Scientist: The target is a CdiI immunity protein domain-containing protein from Pseudomonas.

Target sequence: MKKEQYANLSRLLGCYFHQDWTKEFLNSNHALEEIVKCEPVSCLRDSVKEIEHLLSQSMTETDYSELMASSLGCYFEPSGENTHYSDWLSKMAIYFKSQQ

Starting binder: GVEEAFEDLEDYLKQFPGMSDEVIEEIKEIARTAKGYDEVVARAQKVLEEAQKKVPGLTESAIGKTIRMAYWVKHQIEKAQS

The predicted pose of the binder on its target:
């Protein structure tokens, strides 16, 4: 049931951070730049709302890992870039906001 | 879902003047039948580069987005079958 609550985020993560995402993108920032380039502002706005809701849930990094990988279809692991899910999600929200 | 993903792909491609229904259906067929990311890219790239001759708005960026959408459709189909 959480998929409907995070529908925009799930689509973005599944489309850009799919199981072969490193064949398309050098790193997560490269993928985020492409999202901003290719997706409508309304999608970015809705995704920010979903990220902010997710960050408000007081989740552990293990909780984030399970939700992001299993429920949201995200194959990017922030630890591979020396960061945490919470910090990465916050960065994504800030970045998307700056594009509005 | 699967139907929504197909609709999004179709709607995206239909915005380009000169885009034929035949090309759209070829991309949808690739999403249904390709076995992995590399096959989606290889087959869709060929179709879209040929379509590009008749579709001036089909930039390299638009081709890239089309391929990502086709792969998303494939993912949705596989998810529905599991």
């Amino acid at each position: 049931m959480k998929k409907e609550q995070y529908a925009n985020l799930s689509r973005l993560l599944g489309c850009y951070f799919h199981q072969d995402w490193t064949k398309e993108f050098l790193n997560s920032n490269h993928a985020l730049e492409e999202i901003v380039k290719c997706e409508p502002v309304s999608c970015l706005r809705d995704s920010v709302k979903e990220i902010e809701h997710l960050l408000s849930q007081s989740m552990t990094e293990t909780d984030y890992s399970e939700l992001m990988a299993s429920s949201l279809g995200c194959y990017f692991e922030p630890s591979g870039e020396n960061t945490h899910y919470s910090d990465w999600l916050s960065k994504m929200a800030i970045y998307f906001k700056s594009q509005q | 879902g699967v139907e929504e993903a197909f609709e999004d792909l179709e709607d995206y491609l239909k915005q380009f003047p000169g885009m034929s229904d035949e090309v759209i259906e070829e991309i949808k067929e690739i999403a249904r039948t390709a076995k992995g990311y590399d096959e989606v890219v290889a087959r869709a790239q060929k179709v879209l580069e040929e379509a590009q001759k008749k579709v001036p708005g089909l930039t390299e960026s638009a081709i890239g987005k089309t391929i990502r959408m086709a792969y998303w459709v494939k993912h949705q189909i596989e998810k529905a079958q599991s």

The structures are all computed rather than measured, as is every judgment of whether a change strengthens, weakens or preserves binding.

What does H75Q do to the binder?

Colleague: Predicted binding is much stronger, and this candidate becomes the reference. The starting binder has no reliable docked arrangement, whereas Q75, on helix 4, sits at the edge of the target's G14, H18, Q19 and Y75. Such faint contacts don't explain so large a gain.

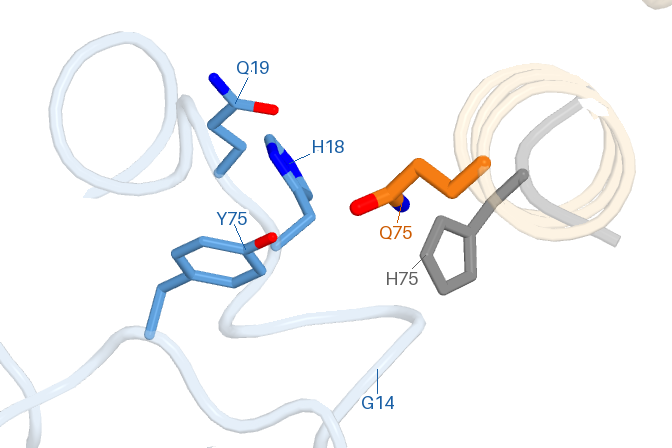
H75Q near target G14, H18, Q19 and Y75, with the old side chain gray, the new one orange and target residues blue. Dashes in these pictures mark polar contacts in a single prediction; a bond that most other predictions lack is treated as absent in the text.

Scientist: And S61H, on the same helix?

Colleague: The predicted effect is positive, so we keep it. Serine only grazes the target's K37 and C38. Histidine rests against both and hydrogen-bonds to the target's E34, suggesting that its longer, polar side chain spans a gap serine cannot.

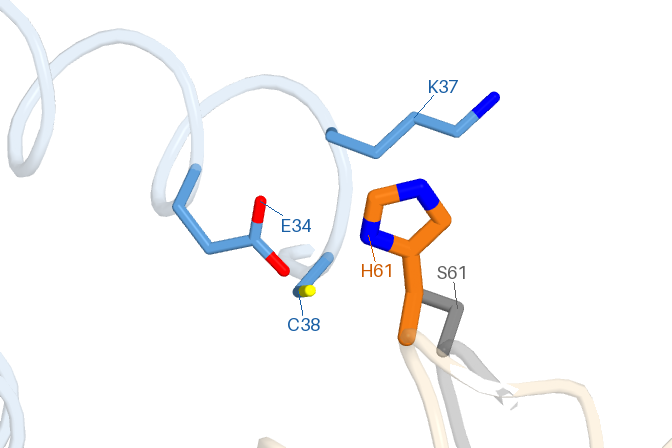
S61H with target E34, K37 and C38.

Scientist: What about Y37F together with R68I?

Colleague: That is computed to be highly unfavorable, with no dependable binding arrangement. In the reference, binder Y37 on helix 3 lies against target H18, D20 and K23, while R68 on helix 4 forms salt bridges with target E24 and E34. Isoleucine cannot pair with those acids and phenylalanine lacks tyrosine's hydroxyl, so either change could contribute.

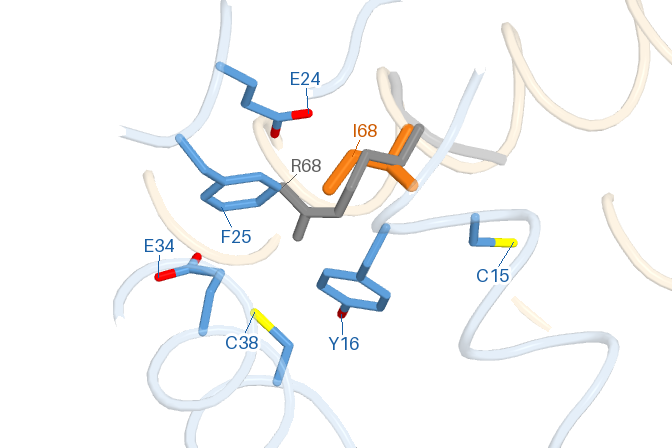
R68I, laid onto the earlier design's pose, with target C15, Y16, E24, F25, E34 and C38.

Scientist: How do W72Y and Q81N fare as a pair?

Colleague: The candidate is superior by the score, and both changes enter the reference. On helix 4, Y72 covers the target's G14 and C15 as tryptophan did, and neither residue at 81 keeps contact with the target. Binder Q75 gains a hydrogen bond to the backbone of target Q19. Perhaps the smaller ring lets the helix settle, but neither change is tested alone.

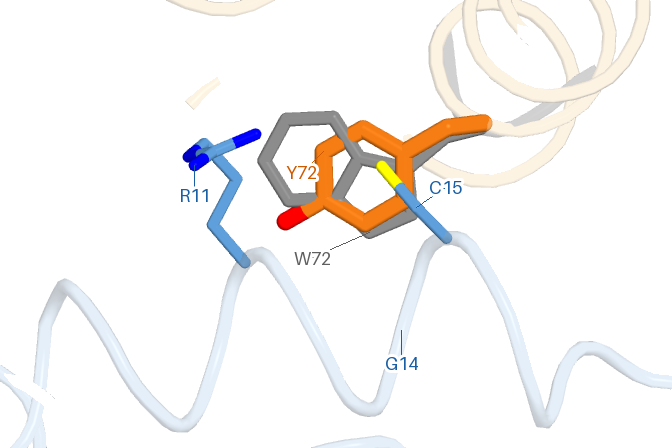
W72Y with target R11, G14 and C15.

Scientist: Suppose we combine H61Y and Q75M.

Colleague: Predicted binding is far weaker. Y61 leans on target K37 and C38 without the bond to E34, and M75 touches target H18 but cannot hydrogen-bond to Q19 as glutamine did. Binder R68 also loses its hydrogen bond to target Y16 and its contact with F25. Packing seems a poor substitute for these polar links, though the blame can't be divided.

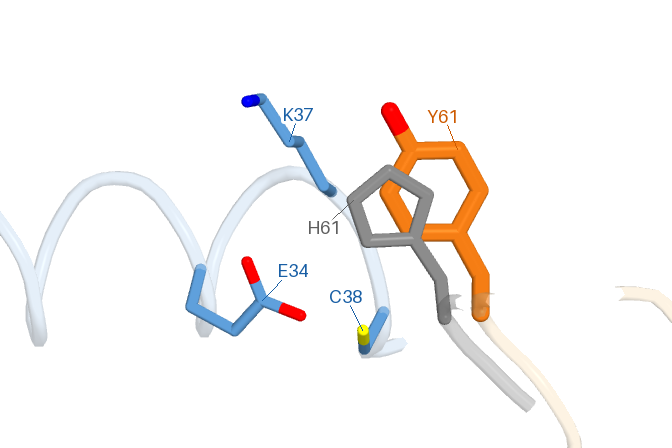
H61Y with target E34, K37 and C38.

Scientist: What happens with K65I?

Colleague: The predicted effect is strongly negative. K65, on helix 4, makes a salt bridge with target E39 and a hydrogen bond to the backbone of C38; isoleucine merely rests on C38. Binder Y12 picks up contacts with target R11 and E39, but H61 and R68 lose their hydrogen bonds to E34 and Y16. The lysine may help position its neighbors.

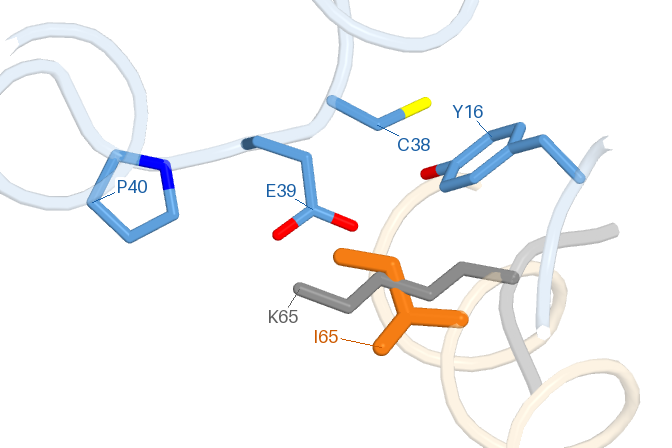
K65I with target Y16, C38, E39 and P40.

Scientist: And H61Q on its own?

Colleague: It is inferior by the score. Glutamine lies against target K37 and C38, but its hydrogen bond goes to the K37 backbone instead of E34, and binder R68 loses its bond to Y16. The choice of partner seems to matter, beyond simply being polar.

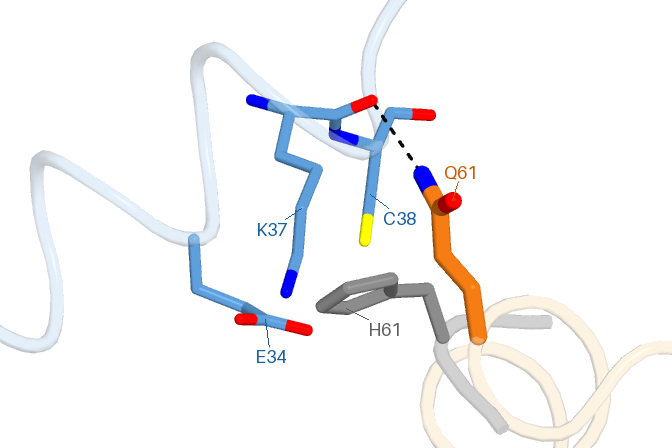
H61Q with target E34, K37 and C38.

Scientist: What does R68K give?

Colleague: Much weaker predicted binding. Lysine keeps the salt bridge to target E24 and still lies against Y16 and F25, but loses the bridge to E34 and the hydrogen bond to Y16. Binder K65 also lets go of the C38 backbone. Charge alone appears insufficient, since arginine's broad guanidinium group can engage several partners at once.

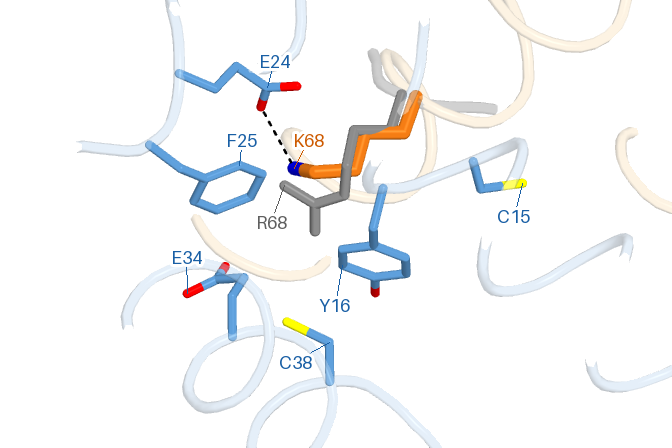
R68K with target C15, Y16, E24, F25, E34 and C38.

Scientist: How about V23L with H61S?

Colleague: The pair is computed to be unfavorable. Binder position 23, on helix 2, has no lasting target contact with either residue. Serine at 61 only brushes target E34, K37 and C38, and R68's bond to Y16 disappears. That agrees with the earlier serine comparison, although V23L may play a part.

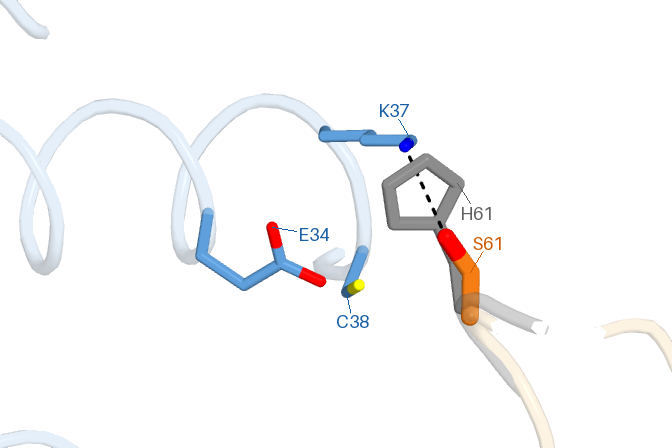
H61S with target E34, K37 and C38.

Scientist: What is the outcome for R68N?

Colleague: It is far inferior by the score. Asparagine hydrogen-bonds to target E24, but both salt bridges go, along with the contacts to Y16 and F25. It probably lacks both the reach and the charge this site favors.

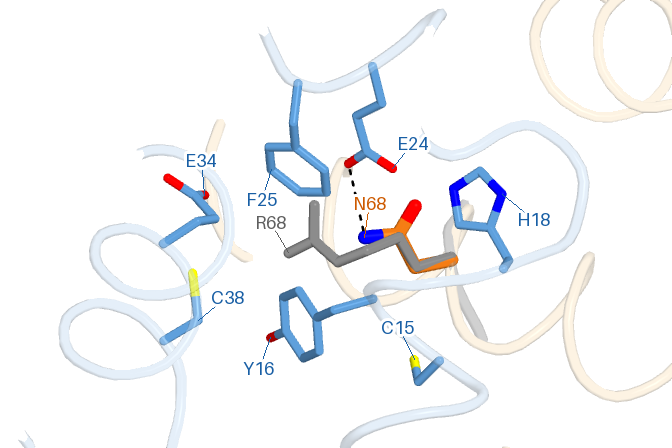
R68N with target C15, Y16, H18, E24, F25, E34 and C38.

Scientist: And K65H?

Colleague: Predicted binding is substantially weaker. Histidine, shorter and mostly neutral, touches target C38 without bonding to its backbone or pairing with E39. Binder Q75 gains a hydrogen bond to the target's G14 backbone, but R68 loses its Y16 bond and F25 contact. Small gains elsewhere apparently don't replace lysine's links.

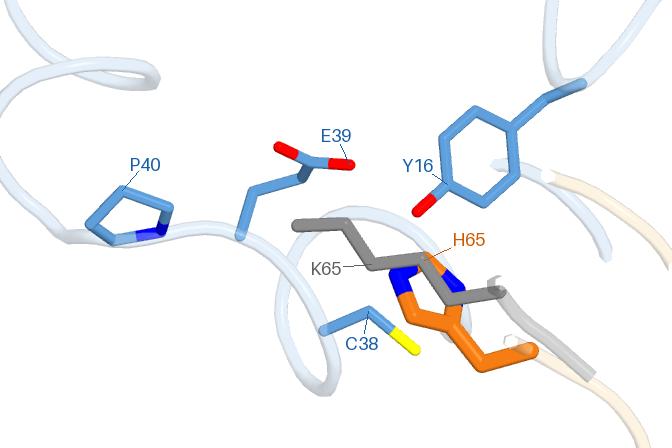
K65H with target Y16, C38, E39 and P40.

Scientist: What if K65H and R68K come together?

Colleague: The predicted effect is heavily negative, and no reliable complex emerges, so there are no new contacts to read. Each change is costly alone, and together they plausibly remove too much of the hold on target E34 and E39.

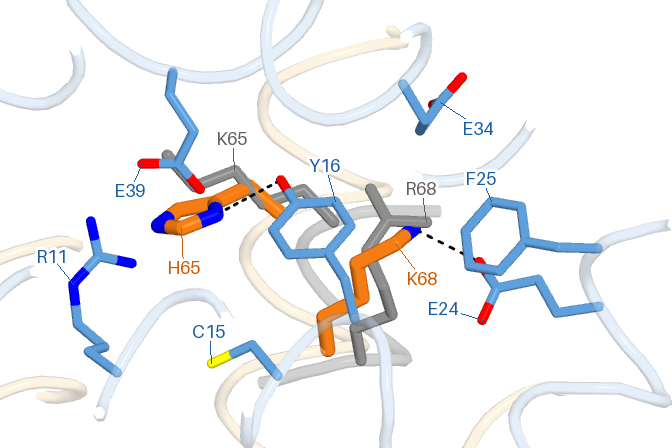
R68K and K65H with target R11, C15, Y16, E24, F25, E34 and E39.

Scientist: Where does R68S leave us?

Colleague: It is computed to be very unfavorable. Like asparagine, serine offers a hydrogen bond to target E24 in place of arginine's whole network. Binder Q75 also loses its bond to the Q19 backbone, hinting that the disturbance travels along the helix.

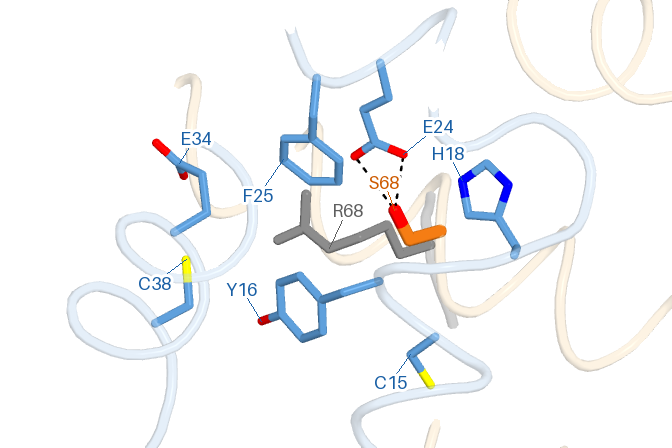
R68S with target C15, Y16, H18, E24, F25, E34 and C38.

Scientist: What about D8A with K65M?

Colleague: That candidate is far inferior by the score. D8, on binder helix 1, only skims target R11, and alanine makes no stable contact. M65 rests on target C38 without lysine's salt bridge or backbone bond, while H61 and R68 lose their hydrogen bonds. Methionine has roughly lysine's length, so the missing amine is a likely cause, though D8A isn't separated from it.

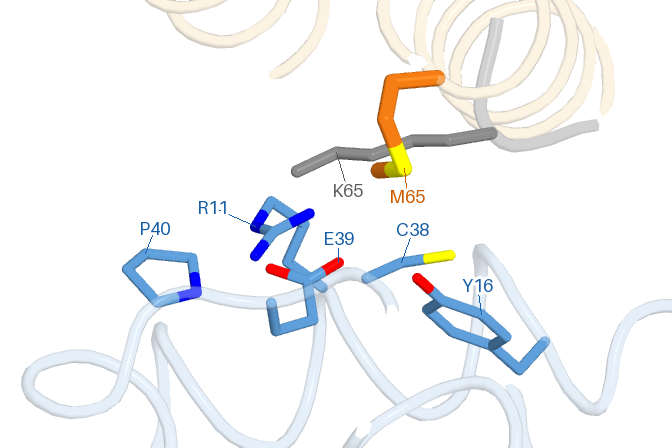
K65M with target R11, Y16, C38, E39 and P40.

Scientist: How does R68H fare?

Colleague: Predicted binding is far weaker, and the binder has no trustworthy placement. Histidine is presumably too short and too seldom charged to link target E24 and E34 as arginine does.

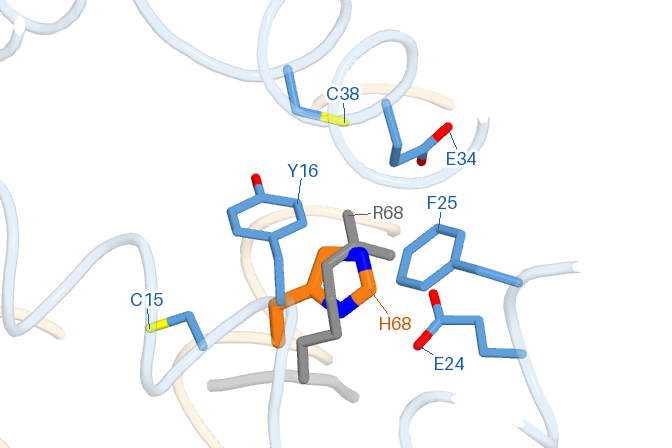
R68H with target C15, Y16, E24, F25, E34 and C38.

Scientist: And H61A with Y71Q?

Colleague: The predicted effect is strongly negative. A61 scarcely reaches target C38, giving up the E34 bond and K37 contact. On the same helix, Q71 still meets target H18 but lacks tyrosine's hydrogen bond to D20. R68 also loosens from Y16 and F25. Either change, or both, could be responsible.

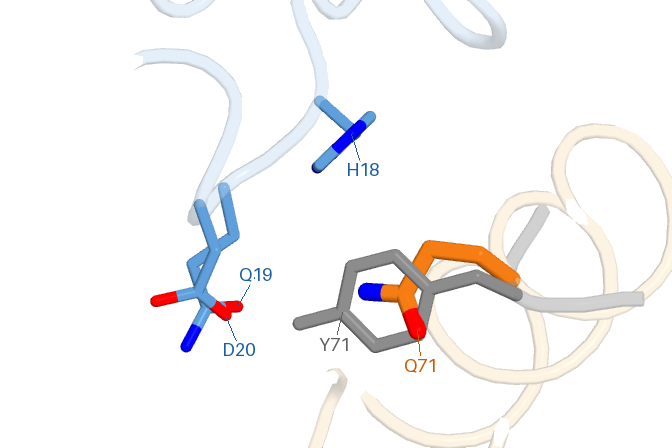
Y71Q with target H18, Q19 and D20.

Scientist: Which design comes out best overall?

Colleague: The reference carrying S61H, W72Y, H75Q and Q81N, with much stronger predicted binding than the start and a confidently modelled interface.

Its sequence: GVEEAFEDLEDYLKQFPGMSDEVIEEIKEIARTAKGYDEVVARAQKVLEEAQKKVPGLTEHAIGKTIRMAYYVKQQIEKANS

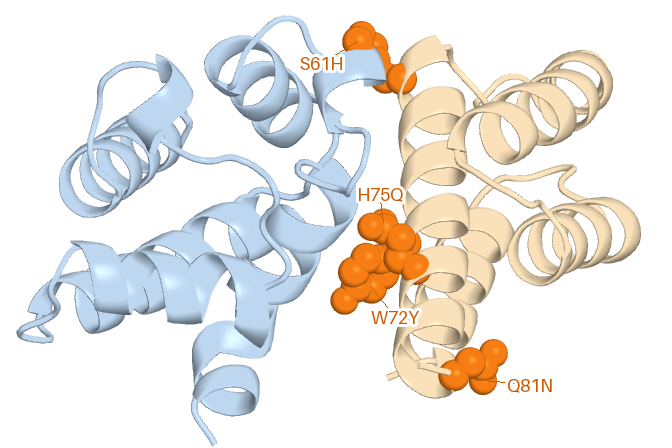
The final complex, with the target pale blue, the binder pale orange and side chains that differ from the start as orange spheres.

Scientist: So what does this target want from a binder?

Colleague: The predictions favor long, positively charged side chains on helix 4 facing the target's acids. That means arginine at binder position 68, linking target E24, E34 and Y16, and lysine at 65, holding E39 and the C38 backbone. They also favor histidine at 61 to reach E34, and glutamine at 75, which bonds to the Q19 backbone.

Aromatic residues complete the modelled interface, with binder Y71 against target H18 and D20, and Y72 over G14 and C15. From helix 3, binder Y37 meets target H18, D20 and K23, and binder D38 pairs with that K23. None of these four is tested alone, so their requirements are less certain.

The predictions argue against shorter or nonpolar residues at 65 and 68, against even lysine at 68, and against giving up the bond from position 61 to target E34.